The target is a putative quinol monooxygenase from Methylococcaceae.

Target sequence: MIELHLLIHLPRRQKRTVLAAFQSLAKWARAEHGCISVELFVAASDPGCLCYVETWKSEAELRQMIRSRHFSQLIALMECASKAPACEFRIIEQTYGLELAAQVRAHRAAEQRLAPGRRPSVGMIFSDNDFNYTNEENKP

Starting minibinder: MISKKELIKSAIKSLRNLAELFEEENGSGELDKKEAKIFLKVMKALVADFEDDVDEVNKILEKAAKSKNAREIAEALIDFLEKKLEELEEEEE

Co-folded model of the target and the binder:
């Protein structure tokens, strides 16, 4: 998988306008063959800082997108930036889910229990299922 | 695949929304000279699929930019797109 990763500072008085233009381009790109996803993020502390991410199935399909009018439209919007934008093409070789973390945590737990005959304290019980219940208090 | 008619309908909706967002963000549709240049780039980006009509689009936007008003610029381009949509609907008959 290959990502187009764009970091852009939206113009001061047109932040929402230019953001909505990126959303329009994203909608079109999602319909293209070989597009896996397009995601838009804004910084929680700075809504003028946009991260625009397109994910493509292969290098061949990414190269086709770069030659397309869609990428010309992205360049035009990048030129609206208040600062020089950062644009990167990232090759993603592997992605791991929470199974990686579970494997690491299980291995560490096994090492901690090398001394047989000791029971874990109540706060030391390893269980991924212990957080399946929630103690919620309903308001009015 | 998205049809050309659907692309035009989507562009019209987007142009109207962008003008509304500008007015909401700034309290008016008025654009200074620098803001108008940026707004025109955004308008052009959203209608880039009309390559055969580039000269007409540029003339429309140059004339509408004199208003220095986001809604007037967007509506001028929407009128062009509505004409193109009507032409496509006539071709289906």
């Amino acid at each position: 998988m290959i990502e187009l990763h764009l970091l852009i500072h939206l113009p001061r008085r047109q932040k929402r306008t230019v953001l909505a233009a990126f959303q329009s381009l994203a909608k079109w790109a999602r319909a293209e063959h070989g597009c896996i996803s397009v995601e838009l993020f804004v910084a929680a502390s700075d809504p003028g800082c946009l991260c625009y991410v397109e994910t493509w199935k292969s290098e061949a399909e990414l190269r086709q997108m770069i030659r397309s009018r869609h990428f010309s439209q992205l360049i035009a919007l990048m030129e609206c930036a208040s600062k020089a934008p950062a644009c990167e093409f990232r090759i993603i070789e592997q992605t791991y889910g929470l199974e990686l973390a579970a494997q690491v945590r299980a291995h560490r737990a096994a090492e901690q229990r090398l001394a047989p005959g000791r029971r874990p304290s109540v706060g030391m019980i390893f269980s991924d299922n212990d957080f399946n219940y929630t103690n919620e208090e309903n308001k009015p | 695949m998205i049809s050309k008619k659907e692309l035009i309908k989507s562009a019209i909706k987007s142009l109207r929304n962008l003008a509304e967002l500008f007015e909401e963000e700034n309290g008016s549709g008025e654009l200074d000279k620098k803001e108008a240049k940026i707004f025109l780039k955004v308008m052009k980006a959203l209608v880039a699929d009309f390559e055969d009509d580039v000269d007409e689009v540029n003339k429309i936007l140059e004339k509408a930019a004199k208003s220095k008003n986001a809604r007037e610029i967007a509506e001028a381009l929407i009128d062009f797109l509505e004409k193109k949509l009507e032409e496509l609907e006539e071709e289906e008959e």

Nothing here was measured in an experiment: the structures and the effects on binding are all computational predictions.

## Binder Ala48 to glycine

Would A48G disrupt binding? No, it is predicted to enhance it, and this mutant becomes the best design so far. In helix 2, Ala48 rests against the target's Gln73 and hydrogen-bonds through its backbone to Arg69. Glycine only grazes them, but binder Leu46 gains contact with target Ala21. Removing the methyl group may let the helix settle differently.

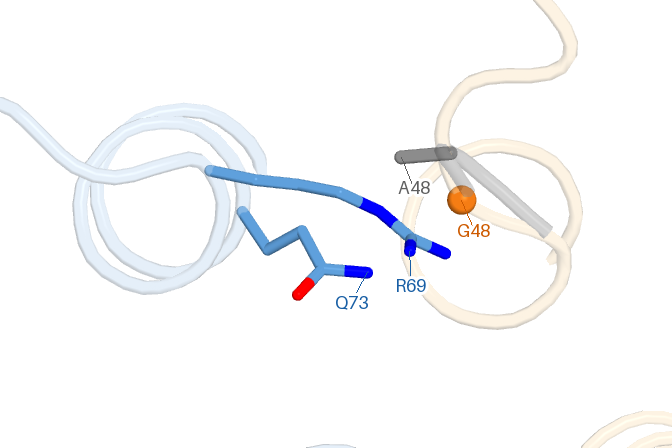
A48G beside Arg69 and Gln73, with the old side chain gray, the new residue orange and target residues blue. In every panel, a dashed line is a polar contact in that particular model; the discussion ignores those that don't recur across predictions.

## Binder Glu25 to tyrosine

Does E25Y make the binder stick better? No, predicted binding is far worse, and the change is dropped. Glu25, in helix 1, lies against target Arg16 and hydrogen-bonds to its backbone. With a bulky, neutral ring in place of the carboxylate, no reliable binding arrangement emerges.

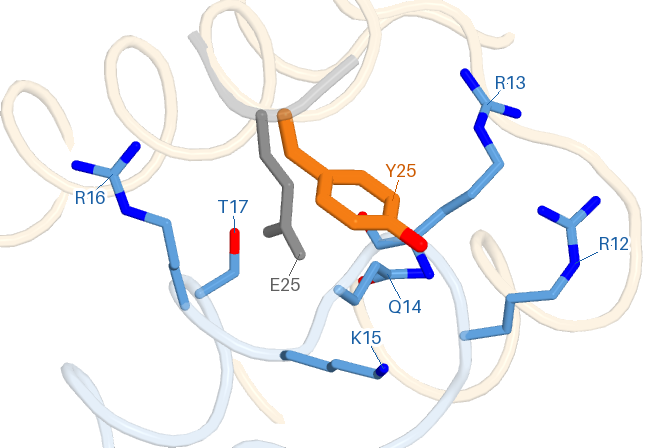
E25Y laid onto the earlier design's pose, with target residues Arg12 through Thr17.

## Binder Glu25 to aspartate

What is the net effect of E25D? Essentially none is predicted, so Glu25 stays. The shorter aspartate loses the hydrogen bond to the backbone of target Arg16, but still lies against that residue and forms a salt bridge with it. Keeping the negative charge may be what matters.

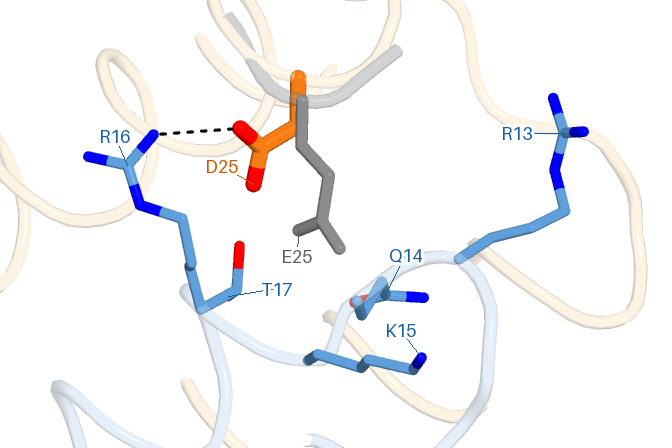
E25D with target residues Arg13 through Thr17.

## Binder Leu21 to tyrosine

Would ordering L21Y give a better binder? No, a worse one is predicted, so Leu21 stays. This helix 1 leucine only brushes the target's Arg16, Thr17 and Ala20. Tyrosine presses against Arg16, and the binder shifts. Binder Leu7 and Ser10 reach target Lys27, but binder Glu24 and Glu25 lose their hold on Arg16. The ring seems too large to sit here without displacing its neighbors.

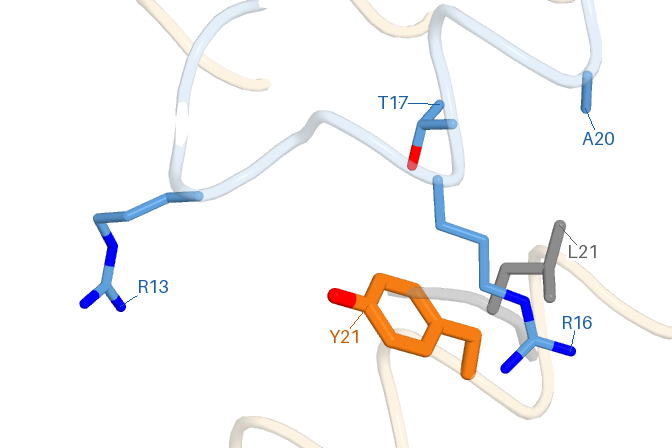
L21Y with the target's Arg13, Arg16, Thr17 and Ala20.

## Binder Phe39 to serine

If the best design so far acquires F39S, which way does binding move? Sharply downward, by prediction, and the change is discarded. Phe39, in helix 2, covers the target's Gln14 and Thr17, whereas serine offers just a hydrogen bond to Gln14. Nearby contacts rearrange, and binder Leu18 leaves target Ala20. A small polar group probably cannot replace the ring's broad surface.

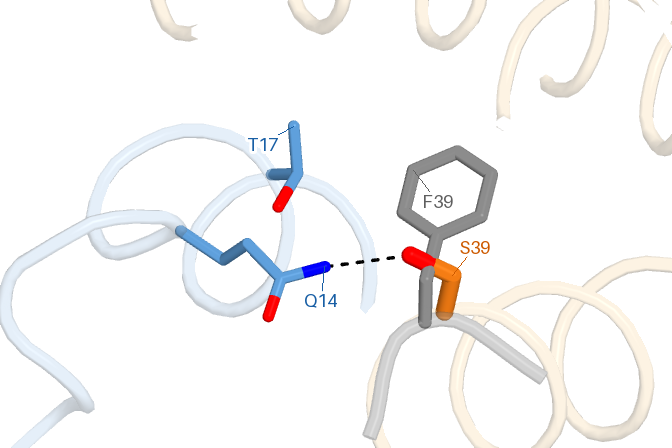
F39S with the target's Gln14 and Thr17.

## Binder Glu24 to glutamine

Would E24Q disrupt binding? Yes, binding is predicted to weaken, so Glu24 is retained. Its salt bridge from helix 1 to target Arg16 becomes a hydrogen bond. The two side chains have almost the same shape, which points to the lost charge as the cause.

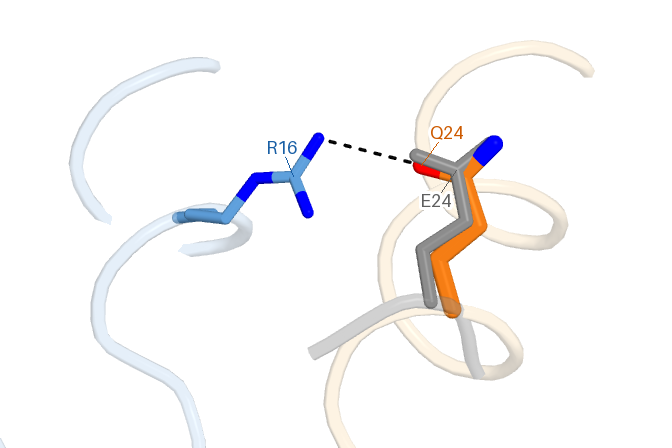
E24Q with the target's Arg16.

## Binder Leu46 to asparagine

Does L46N improve the binder's grip? No, the modelled binding is much poorer, and Leu46 stays. This helix 2 leucine sits against target Ala21, while the mutant has no dependable placement on the target. A polar amide is probably costly to bury against a nonpolar surface.

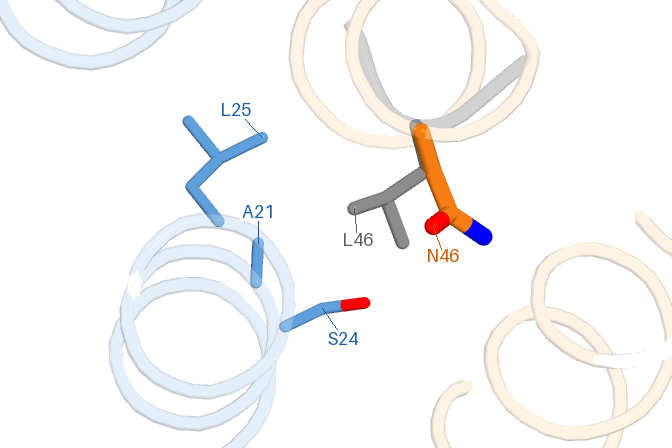
L46N laid onto the earlier design's pose, with the target's Ala21, Ser24 and Leu25.

## Binder Glu25 to valine

What is the net effect of E25V? A large predicted loss, so it is set aside. Valine's short, nonpolar side chain cannot supply glutamate's hydrogen bond to the backbone of target Arg16, and no convincing complex is found. Like tyrosine, it lacks the charge that aspartate preserves.

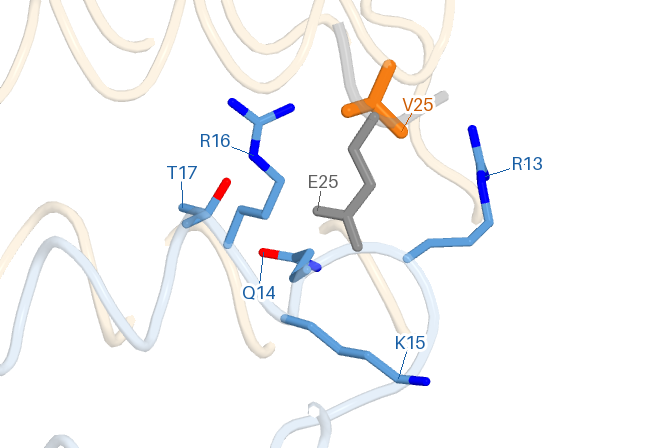
E25V laid onto the earlier design's pose, with target residues Arg13 through Thr17.

## Binder Glu25 to glutamine

Would E25Q be a better binder to order? No, it is expected to be far worse, and Glu25 remains. Glutamine matches glutamate's length and can form hydrogen bonds, yet the contact with target Arg16 gives way to an uncertain placement of the whole binder. Of the replacements here, only aspartate holds up, suggesting that this positively charged stretch of target needs an acidic partner.

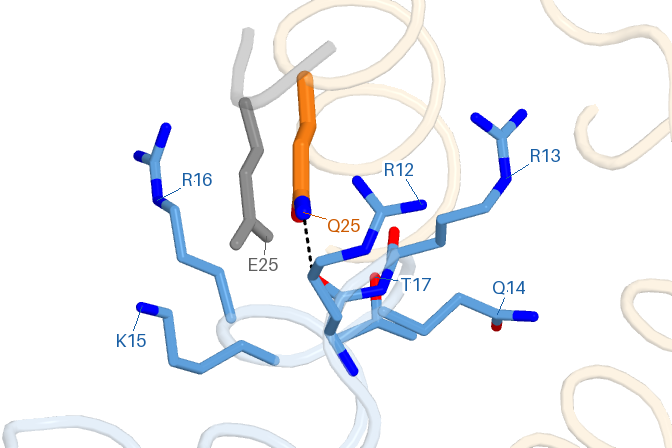
E25Q with target residues Arg12 through Thr17.

## Binder Ala45 to serine

Which way would A45S move binding? Downward, the prediction says, so Ala45 stays. Both residues hydrogen-bond from the helix 2 backbone to target Gln73, but serine loses alanine's contact with target Leu77. A hydroxyl likely suits that greasy neighbor less than a plain methyl group does.

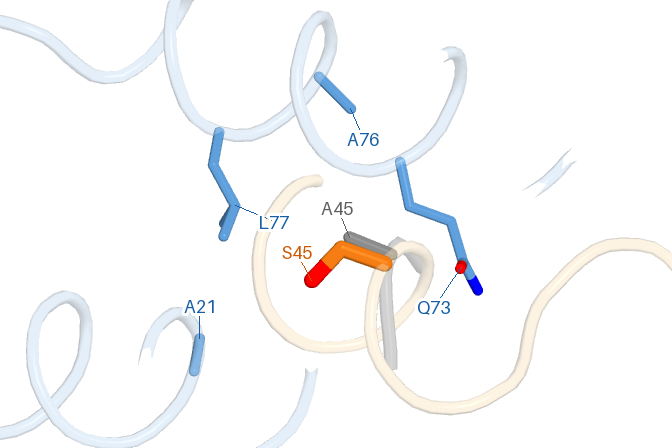
A45S with the target's Ala21, Gln73, Ala76 and Leu77.

## Binder Phe22 to tyrosine

Would F22Y disrupt binding? No, it greatly enhances predicted binding, and this mutant, which also carries A48G, is now the best design so far. In helix 1, Phe22 lies against the target's Arg13 and Gln14. Tyrosine keeps only the Gln14 contact, while distant binder Ile2 gains one with target Ala31. The hydroxyl may suit these polar surroundings, but the contacts do not explain so large a gain.

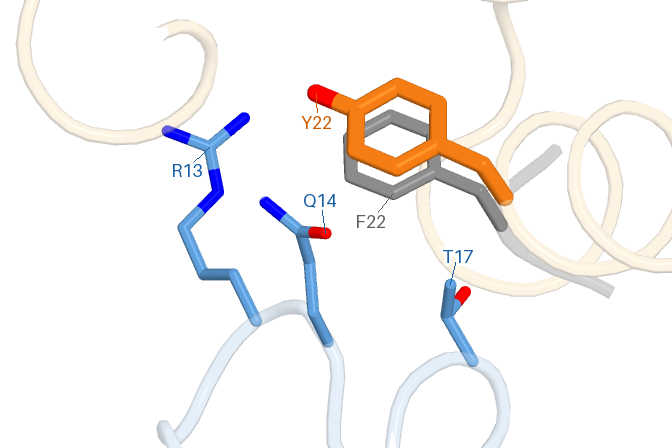
F22Y with the target's Arg13, Gln14 and Thr17.

## Binder Ile38 to phenylalanine

Does I38F make the binder stick better? No, predicted binding falls steeply, and Ile38 is kept. From helix 2, isoleucine meets the target's Pro11, Gln14 and Cys80. Phenylalanine touches these and Val18 too, and binder Tyr22 and Glu35 gain polar links to target Arg13. However, binder Glu25 loses its contact with target Gln14 and its hydrogen bond to the Lys15 backbone, while binder Leu21 leaves target Arg16. The larger ring may push helix 1 out of position.

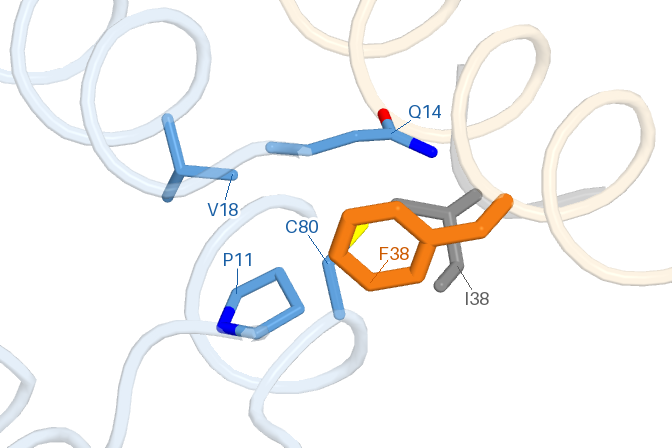
I38F with the target's Pro11, Gln14, Val18 and Cys80.

## Binder Glu6 to phenylalanine

What does E6F do to binding overall? The prediction is about level, so the change is not adopted. Glu6, in helix 1, hardly reaches target Trp28, and phenylalanine finds no lasting partner. New contacts from binder Val42 to target Leu77 and binder Asp49 to target Arg69 bring no evident benefit. Position 6 appears peripheral.

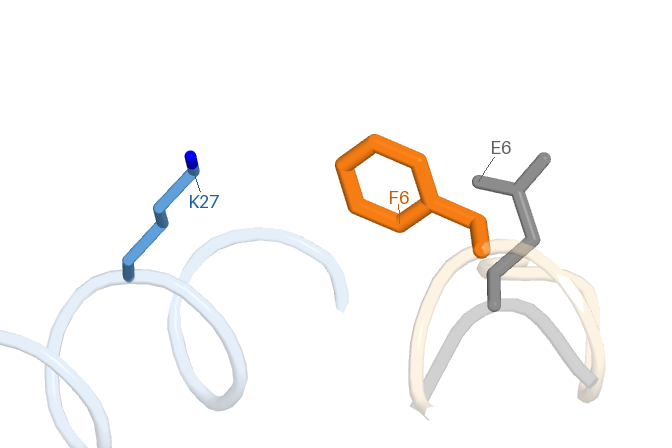
E6F with the target's Lys27.

## Binder Phe39 to leucine

Would ordering F39L give a better binder? No, the computed binding is weaker, and Phe39 stays. Leucine keeps the contact with target Gln14 but loses Thr17. Binder Val42 gains contact with target Leu77 as binder Ala45 loses it. Together with the serine result, this suggests that the site needs the ring's reach as well as nonpolar character.

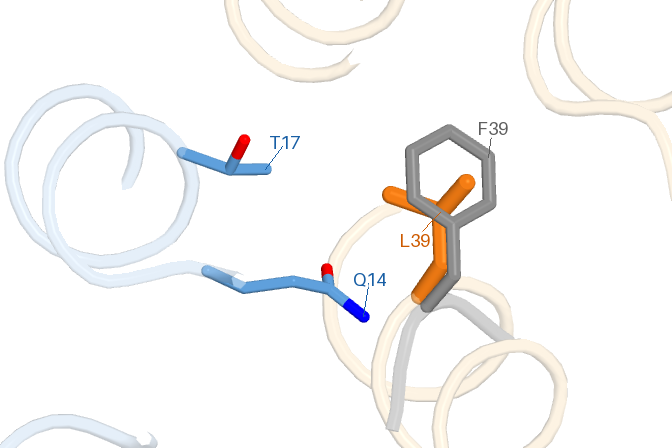
F39L with the target's Gln14 and Thr17.

## Binder Asp49 to glycine

If the best design so far acquires D49G, where does binding go? Upward, by prediction, and the change joins A48G and F22Y. Asp49, in the loop after helix 2, makes only slight contact with target Arg69, and glycine just skims Arg69 and Gln73. These contacts do not account for the gain, though a more flexible loop might help.

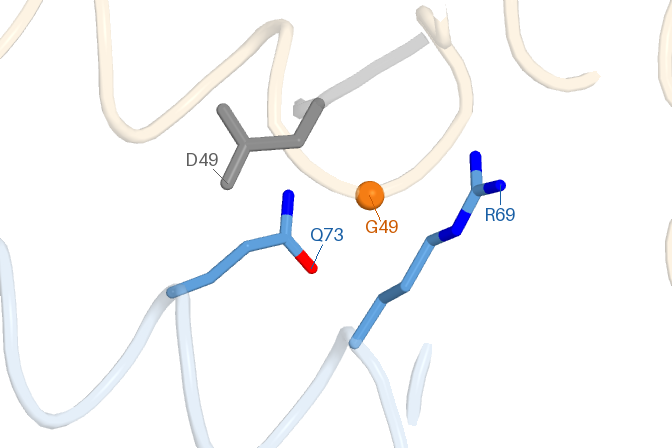
D49G with the target's Arg69 and Gln73, the old binder laid onto the new pose.

## Binder Leu21 to alanine

Would L21A disrupt binding? Yes, it is predicted to weaken it, so Leu21 remains. Alanine still touches target Arg16, as leucine now does, but far away binder Asp52 loses its salt bridge to target Arg69. The local contacts offer little explanation. Since tyrosine also fares worse, a medium-sized side chain seems to fit best.

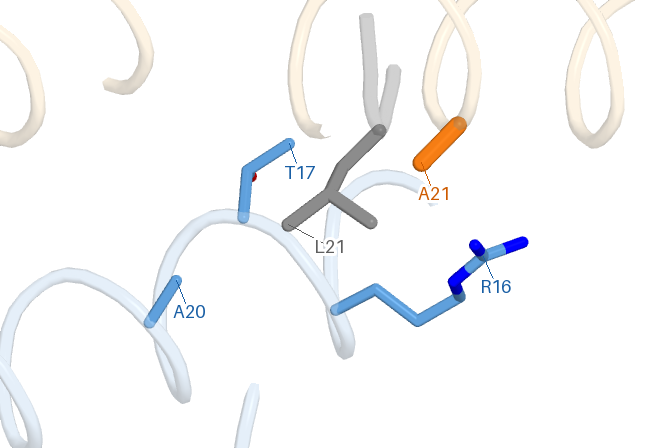
L21A with the target's Arg16, Thr17 and Ala20.

## What this target wants

The best design overall carries F22Y, A48G and D49G. It is predicted to bind far better than the starting design, with a confidently modelled interface.

Final sequence: MISKKELIKSAIKSLRNLAELYEEENGSGELDKKEAKIFLKVMKALVGGFEDDVDEVNKILEKAAKSKNAREIAEALIDFLEKKLEELEEEEE

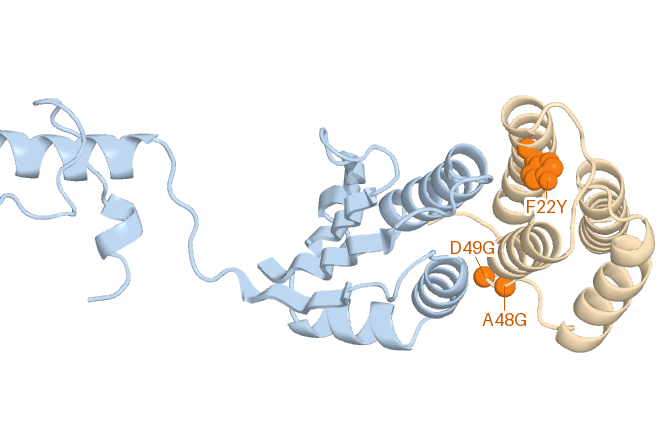
The whole final complex, with the target pale blue, the binder pale orange and the changed side chains as orange spheres.

The predictions favor acidic residues facing the target's Arg13 to Arg16 stretch. Binder Glu24 pairs with Arg16, while binder Glu25 hydrogen-bonds to the backbone of target Lys15, Arg16 and Thr17. Aspartate can substitute at 25, but every neutral replacement tried at either position costs predicted binding.

Around these charges, they favor closely fitted side chains on the binder: leucine at 21, tyrosine at 22, isoleucine at 38, phenylalanine at 39, alanine at 45 and leucine at 46. Glycine is preferred at 48 and 49, near target Arg69 and Gln73. Binder Ile2, Leu7, Ser10 and Ala11 also meet target Trp28, though their preferences are untested.

The predictions argue against aromatic bulk at 21 or 38, smaller side chains at 21 or 39, and polar ones at 45 or 46. A side chain that adds a contact of its own can still lower predicted binding, particularly when the contacts made by Glu24 or Glu25 are lost.